Mutations in a nanobody designed against Variovorax CheB

The target was the chemotaxis protein CheB from an unclassified Variovorax, possibly a single domain of it. The site comprised helical segments and the loops beside them, and the binder was a nanobody (VHH) of 117 residues.

Target sequence: MRDLVVIGGSLAGLRRLCGLIDQLPSTFQAPILAVVHASPDRSASPVKLLGACTSLPVTYGAEGANPVAGRVYLAPGNQDLIVRSPGVLGLAAAGRSGPSTSPSASDRLFESAARACGPRVIGVLLAGGDVEGLDGLRAINAAGGIGVFEAAEDAEEAVHARTRSRAGGGGRHFPEAQYCLPLDDIAELLRQLVDGVDVTPA

Starting binder sequence: DVQLVESGGGVVQPGGSLRLSCVASGYLSDDWVIGWYRQAPGKEREKVAHINSDGRTNYADSAKGRFTISRDESKNTVYLQMNSLRPEDTAAYYCRALDLEILELYWGQGTLVTVSS

Predicted complex (target, then binder):
């Protein structure tokens, strides 16, 4: 059973995430933890904006909270959302500014989820502009989870640019992901995986 | 600079129907979500339904099977068809638009629906 969804990667912010979760039913049987990047000049909070796109409740995560199936949790400002242990959220100090930074917010979320929940995790990297979280997606795969990468206009080019220095990594395969799909197909895949469909080949 | 104007509210008997309209004027990007919310006296405002610019719809559990959200061909008007109305549907109904390109929310002023025997 796969019952934890973690989403990150898109600097396009809430727009891509809105398109994905709009397609999920109110009966979706996993919590969704998401990293979003929003423009500082918005008049409404990320929680209010994302809540306009979905029937699922959207809130900020809290230290020690137990995530509920069918709810979406975002990191509060200047903190990273992480998974402390199975069924327990945490907040980590983040938002250091400077020339060198820790792993991305998406990497921290994905790596902590992989460590805590192993094969239960479905990781989704949304495309659009710069992409973060590839190391985190690798950690999810290594722990037996499912990695999903959104296919977008520049998805192949972005991955190719990142991997081109590693000799011979051409082609359409993304070693960090078992699936590379358009946004609408990701929503259907998430529904299938969370409903207990075994998509791991024998 | 987006204005939302609701209409179609009124008083109906239980089992009756109403059709609410939300007319959006001003500039709204091509990528949007428009929804209906309601607030009963003494209660928190709650989502009823929404429709996005590509026609995808979502409904709260309380609305499923009785309410239908739709838009007209001009794409500047969104309707909420409310059938089989019950006294607990009595509320002020508000239209809300989200412009997904600029991430701005806009609210209408509301229209009152009263369901009484």
């Amino acid at each position: 059973m796969r019952d934890l969804v973690v989403i990150g990667g898109s600097l396009a912010g809430l727009r891509r995430l809105c398109g994905l979760i709009d397609q999920l039913p109110s009966t979706f049987q996993a919590p969704i933890l998401a990293v979003v990047h929003a423009s500082p000049d918005r008049s409404a909070s990320p929680v209010k904006l994302l809540g306009a796109c979905t029937s699922l409740p959207v809130t900020y995560g809290a230290e020690g909270a137990n995530p509920v199936a069918g709810r979406v949790y975002l990191a509060p400002g200047n903190q990273d959302l992480i998974v402390r242990s199975p069924g327990v959220l945490g907040l980590a100090a983040a938002g250091r500014s400077g020339p060198s930074t820790s792993p991305s917010a998406s990497d921290r979320l994905f790596e902590s989820a992989a460590r805590a929940c192993g094969p239960r995790v479905i990781g989704v990297l949304l495309a659009g502009g710069d992409v973060e979280g590839l190391d985190g997606l690798r950690a999810i795969n290594a722990a037996g989870g499912i990695g999903v990468f959104e296919a977008a206009e520049d998805a192949e080019e972005a991955v190719h640019a990142r991997t081109r220095s590693r000799a011979g990594g051409g082609g359409r395969h993304f070693p960090e992901a078992q699936y590379c799909l358009p946004l609408d197909d990701i929503a259907e895949l998430l529904r299938q995986l969370v409903d207990g469909v075994d998509v791991t080949p024998a | 600079d987006v204005q939302l104007v609701e209409s179609g509210g009124g008083v109906v008997q239980p089992g009756g129907s109403l059709r609410l309209s939300c007319v959006a004027s001003g500039y709204l990007s091509d990528d949007w979500v428009i929804g209906w919310y309601r607030q009963a006296p003494g209660k928190e405002r709650e989502k009823v339904a929404h429709i996005n610019s590509d026609g995808r719809t979502n409904y709260a559990d309380s609305a499923k099977g009785r309410f239908t959200i739709s838009r007209d061909e001009s794409k500047n008007t969104v309707y909420l068809q409310m059938n089989s109305l019950r006294p607990e549907d009595t509320a002020a109904y508000y239209c809300r638009a989200l412009d997904l390109e600029i991430l701005e929310l806009y609210w209408g002023q509301g229209t009152l629906v009263t369901v009484s025997s």

All structures and binding outcomes described here were computed, not measured. Residues were numbered sequentially along each chain, without an antibody numbering scheme. Each mutant was made from the best design so far and compared with it.

In the starting model, the binder's CDR3 lay against target L14, R15, C18, R42 to A44, K48, L49 and A52. Its CDR2 gathered around target D22, while binder D31 and E101 formed salt bridges with target R15.

Mutant 1. L100I, in CDR3, was expected to lower affinity for the target. The original leucine had rested against target C18, whereas the isoleucine mutant could not be placed on the target with confidence. Branching nearer the backbone may have suited this setting poorly, but there were no reliable contacts from which to judge. The starting design was retained.

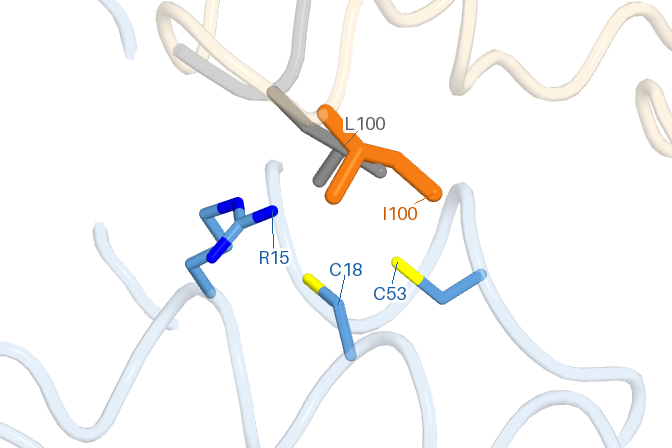
L100I is shown near target R15, C18 and C53, with the old side chain in gray, the new one in orange and target residues in blue. The close-ups each come from a single predicted structure, whose polar contacts are dashed; the text counts only contacts that most of the models share.

Mutant 2. With R96Q and L100I, both in CDR3, predicted affinity was far higher than that of the starting design. Binder R96 had lain against target A52, which Q96 only grazed, and I100 gave up target C18 for a marginal contact with R15. Framework K47 gained a hydrogen bond to the backbone of target A52, while binder D31 and E101 loosened from target R15. Because this mutant differed from mutant 1 only by R96Q, that mutation accounted for the recovery, at least alongside I100. A long, charged side chain may have been unfavorable beside the small, nonpolar A52. Both mutations were carried forward.

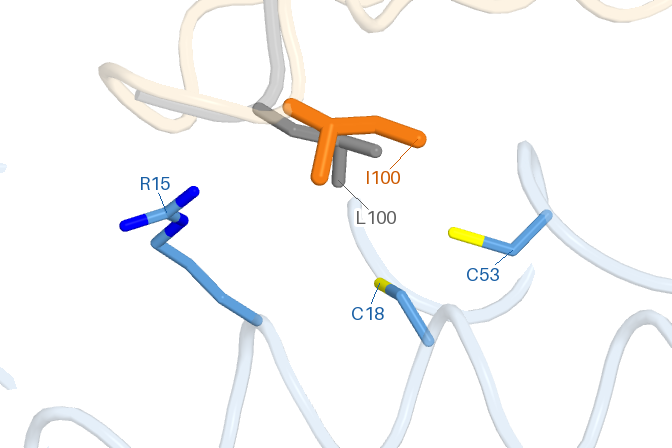
L100I is shown with target R15, C18 and C53.

Mutant 3. For Q96V, in CDR3, the prediction pointed to a loss in affinity. The glutamine had just reached target A52, and the shorter valine made no lasting contact with the target. Removing the arginine's charge thus seemed insufficient, and glutamine's length or polarity may also have mattered. Q96 was kept.

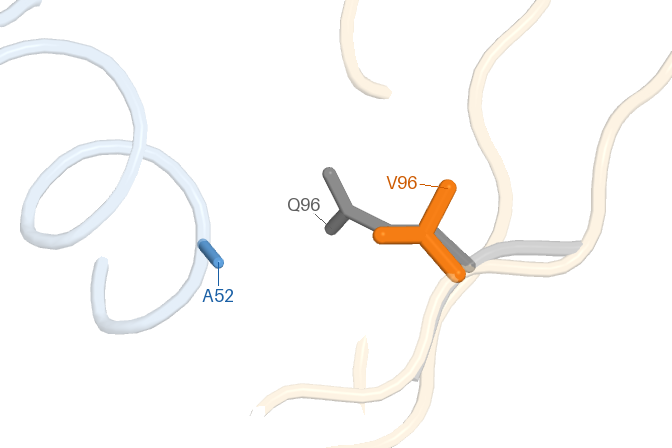
Q96V is shown with target A52.

Mutant 4. E101P and L103V, both in CDR3, together produced weaker predicted binding. Proline brushed target R15 much as the glutamate had. Binder L103 had contacted target L14, R42 and L49, and the smaller valine lost R42. Either that loss or a proline constraint on the loop could have been responsible, and the pair was discarded.

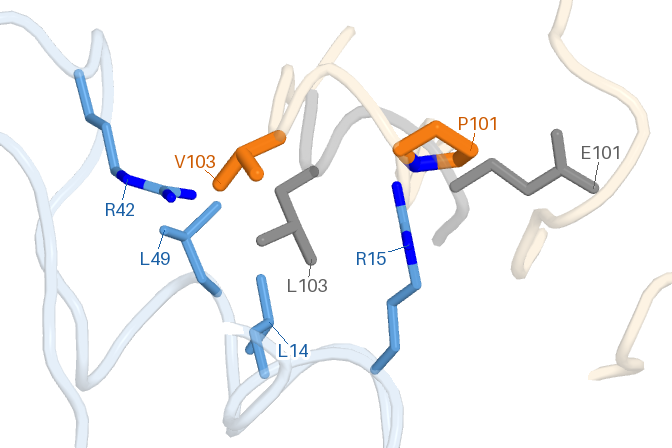
L103V and E101P are shown with target L14, R15, R42 and L49.

Mutant 5. N58H, in CDR2, was expected to leave affinity essentially intact. The asparagine had been at the fringe of target D22 and S55, whereas the histidine ring settled against S55. Elsewhere, binder V33 met target C53, and binder E101 regained its salt bridge with target R15. These additional contacts brought no clear benefit, and N58 was kept.

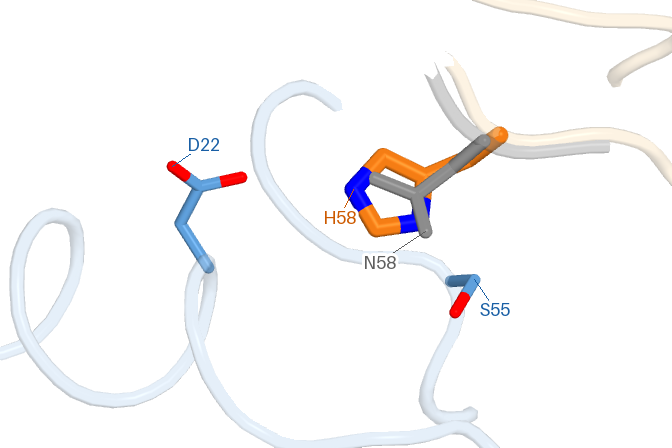
N58H is shown with target D22 and S55.

Mutant 6. With N58R in CDR2 and L98I and L103I in CDR3, predicted affinity was far lower than that of the best design so far. No reliable binding arrangement emerged. Previously, binder N58 had skimmed target D22 and S55, L98 had lain against target A52, and L103 had met target L14, R42 and L49. Altering the shape of both leucines may have disturbed the nonpolar face of CDR3, although the arginine could equally have contributed. None of the mutations was retained.

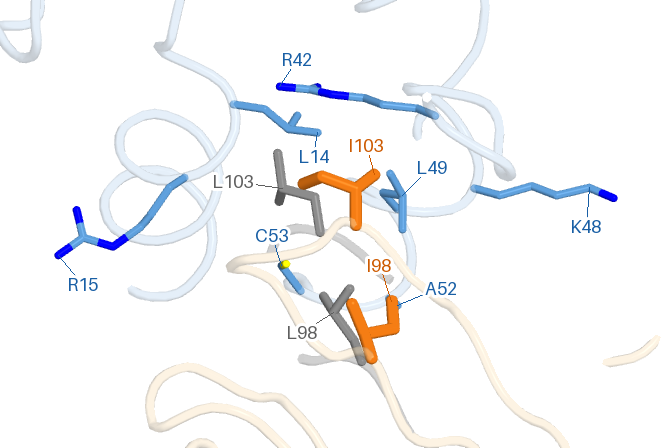
L103I and L98I are shown with target L14, R15, R42, K48, L49, A52 and C53.

Mutant 7. For R56L and Y59F in CDR2, combined with L105M in CDR3, the computed outcome was a loss in affinity. Binder R56 had formed a salt bridge with target D22 and leaned on Q23, but leucine held neither. F59, like the tyrosine, was barely within reach of target S55. Binder L105 had spanned target A44, K48 and L49, of which methionine kept only L49. Both the polar and the nonpolar losses were plausible causes, and the combination was dropped.

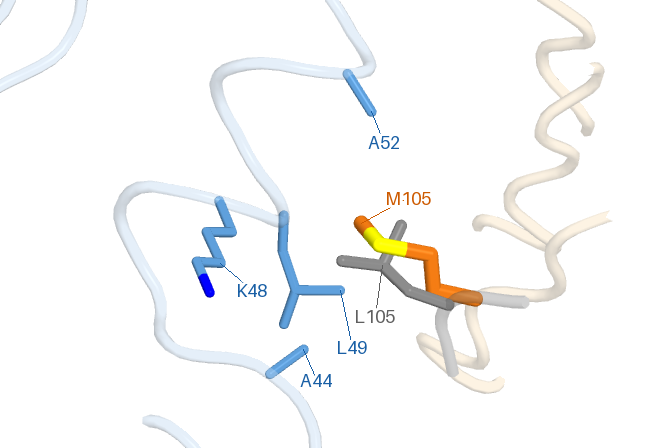
L105M is shown with target A44, K48, L49 and A52.

Mutant 8. E101S, in CDR3, left modelled binding about unaltered. Glutamate and serine each made only slight contact with target R15, suggesting that the negative charge contributed little in this design. The mutation was not adopted.

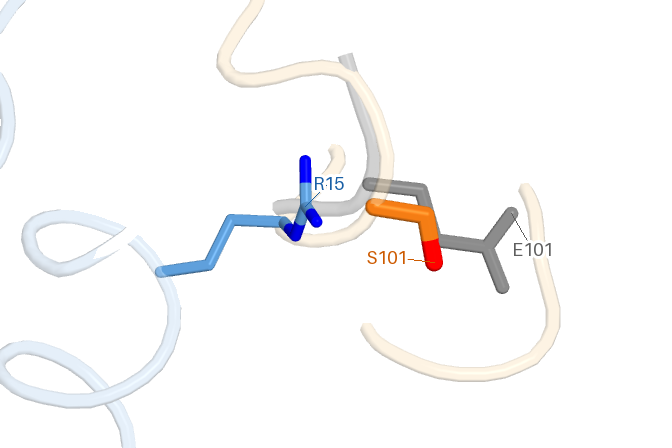
E101S is shown with target R15.

Mutant 9. R56W in CDR2, with I100L and E101M in CDR3, was expected to leave affinity roughly where it was. Tryptophan replaced the salt bridge to target D22 with a hydrogen bond to its backbone, and lay against both D22 and Q23. Binder L100 contacted target R15 and C18, and M101 lay along R15, where the previous residues had made only glancing contact. Binder D31 recovered its salt bridge with target R15 and binder H50 met target C53, but binder N52 lost its hydrogen bond to target D22. Gains and losses may have offset one another. The best design so far was unchanged.

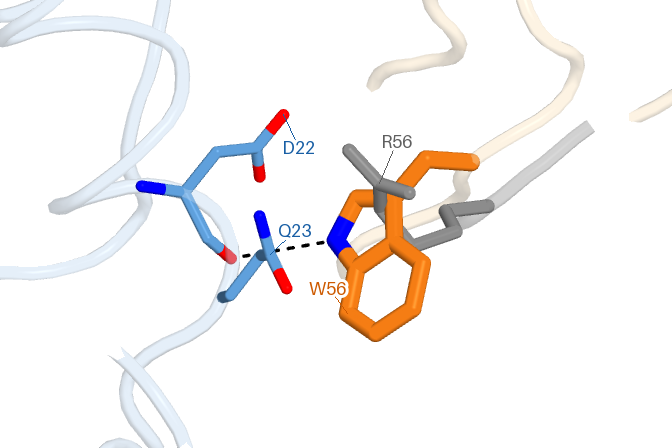
R56W is shown with target D22 and Q23.

Mutant 10. With D30S in CDR1 and N58H in CDR2, predicted affinity was about the same as that of the best design so far. Neither aspartate nor serine at binder position 30 engaged the target consistently. As in mutant 5, H58 rested more fully on target S55 than the asparagine had, and binder V33 reached target C53. D30S therefore appeared to add nothing, and neither mutation was kept.

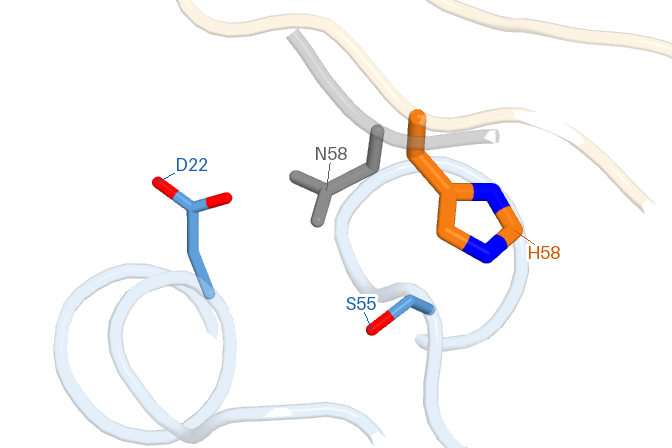
N58H is shown with target D22 and S55.

Mutant 11. For I100Q, in CDR3, the prediction indicated no real difference in affinity. Isoleucine had grazed target R15, and glutamine grazed both R15 and C18. Binder D31 again paired with target R15, and binder H50 met target C53. Tolerance of a polar replacement suggested that the isoleucine had been contributing little nonpolar contact. I100 remained in place.

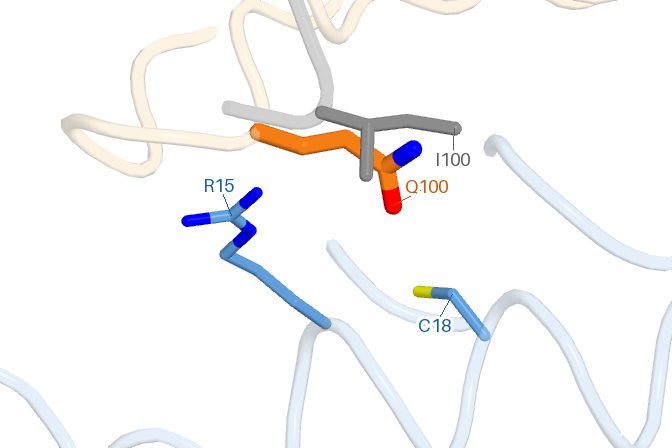
I100Q is shown with target R15 and C18.

Mutant 12. Y59R in CDR2, with I100F and L103V in CDR3, produced tighter predicted binding. Where isoleucine had scarcely reached target R15, the phenylalanine ring fitted against target L14, R15, C18 and C53. V103 kept target R42 and L49 but lost L14, and R59 remained as peripheral to target S55 as the tyrosine. Binder D31 regained close contact and a salt bridge with target R15, and binder V33 met target C53, while binder R56 lost its salt bridge with target D22. A large ring filling a mostly nonpolar patch was the likeliest explanation, although I100F was never tested alone. All three mutations were carried forward.

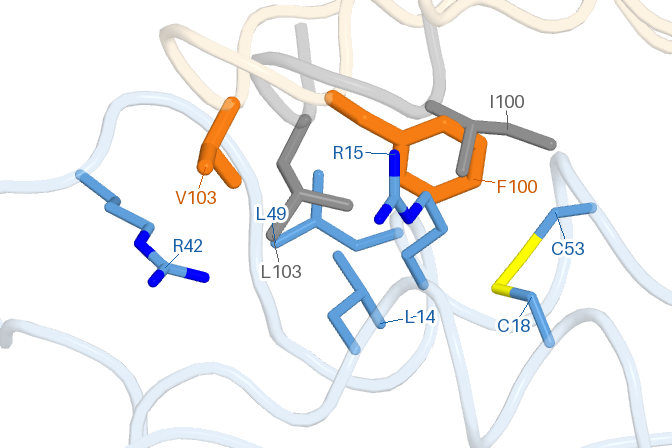
L103V and I100F are shown with target L14, R15, C18, R42, L49 and C53.

Mutant 13. L105I, in CDR3, was expected to lower affinity sharply. Isoleucine contacted the same target residues as leucine, A44, K48 and L49, so the local contacts did not explain the result. The surrounding interface shifted, however. Binder K47 exchanged its hydrogen bond to the backbone of target G51 for one to that of C53 and came away from A52, and binder V33 left target C53. Binder Y37 gained a hydrogen bond to the backbone of target A52, and binder L98 met target L49. The altered branching may have changed how the nanobody was seated. L105 was kept.

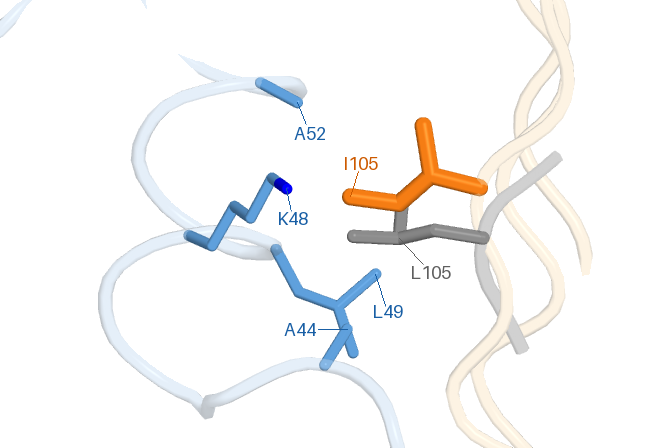
L105I is shown with target A44, K48, L49 and A52.

Mutant 14. With R56L and N58Y, both in CDR2, predicted affinity was far lower than that of the best design so far. The model gave no dependable placement for the binder. In the parent design, binder R56 had formed a salt bridge with target D184, and binder N58 had hydrogen-bonded to both the side chain and backbone of target D22. Leucine could not supply the charge, and tyrosine may have been too bulky to preserve those bonds, but their effects could not be separated. Both were discarded.

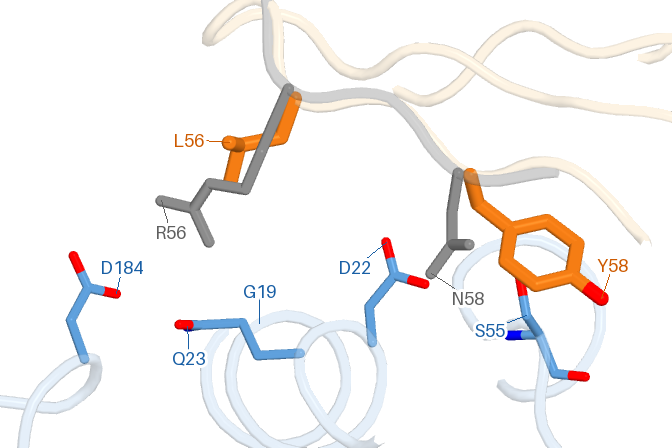
N58Y and R56L are shown with target G19, D22, Q23, S55 and D184, with the mutant laid onto the earlier design's pose.

Mutant 15. For V103E, in CDR3, the computed outcome was a gain in affinity. Valine had contacted target R42 and L49. Glutamate kept L49, left R42, reached L14, A38 and S39, and formed a hydrogen bond to the backbone of S39. Binder L98 also came against target L14. The longer side chain apparently laid its methylene groups along the leucines while presenting a polar tip to the target loop, with no salt bridge to R42. The mutation was carried forward.

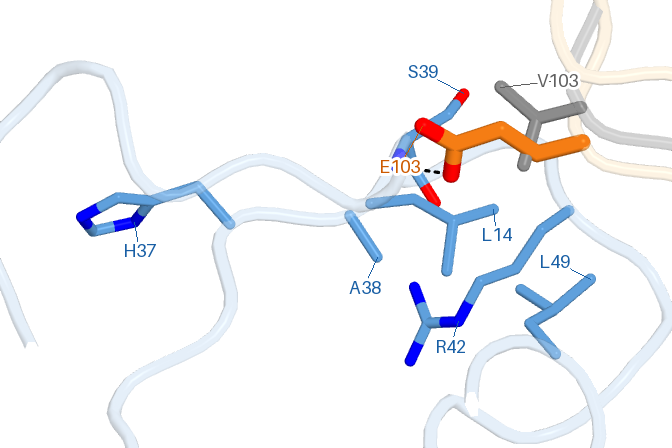
V103E is shown with target L14, H37, A38, S39, R42 and L49.

Mutant 15 was the best design overall, differing from the start by Y59R, R96Q, L100F and L103E. Its predicted binding was far better than that of the starting design, and its interface was modelled with confidence.

Final binder sequence: DVQLVESGGGVVQPGGSLRLSCVASGYLSDDWVIGWYRQAPGKEREKVAHINSDGRTNRADSAKGRFTISRDESKNTVYLQMNSLRPEDTAAYYCQALDFEIEELYWGQGTLVTVSS

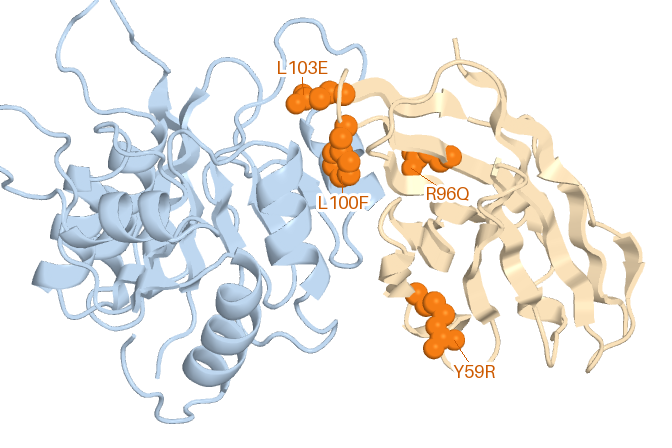
The final complex is shown with the target in pale blue, the binder in pale orange and the side chains that differ from the start as orange spheres.

Taken together, the predictions favored a binder whose CDR3 covered the target's nonpolar helical surface: leucine at 98 against L14, A52 and C53, an aromatic ring at 100 against L14, R15, C18 and C53, and leucine at 105 against A44, K48 and L49. They preferred glutamate to valine at 103, where it reached the backbone of target S39, and glutamine to arginine or valine at 96. Polar contacts bordered this core in the final model, with binder D31 paired to target R15, H50 and N58 bonded to target D22, K47 to the target backbone at G51, A52 and T54, D61 to target S26, and E104 to target S43. Binder positions 30 and 101 tolerated serine.

The clearest change to avoid was isoleucine at 105. Leucine at 56, arginine or tyrosine at 58, isoleucine at 98 or 103, proline at 101 and methionine at 105 appeared only in combinations predicted to bind more weakly, so they warranted caution without being individually implicated.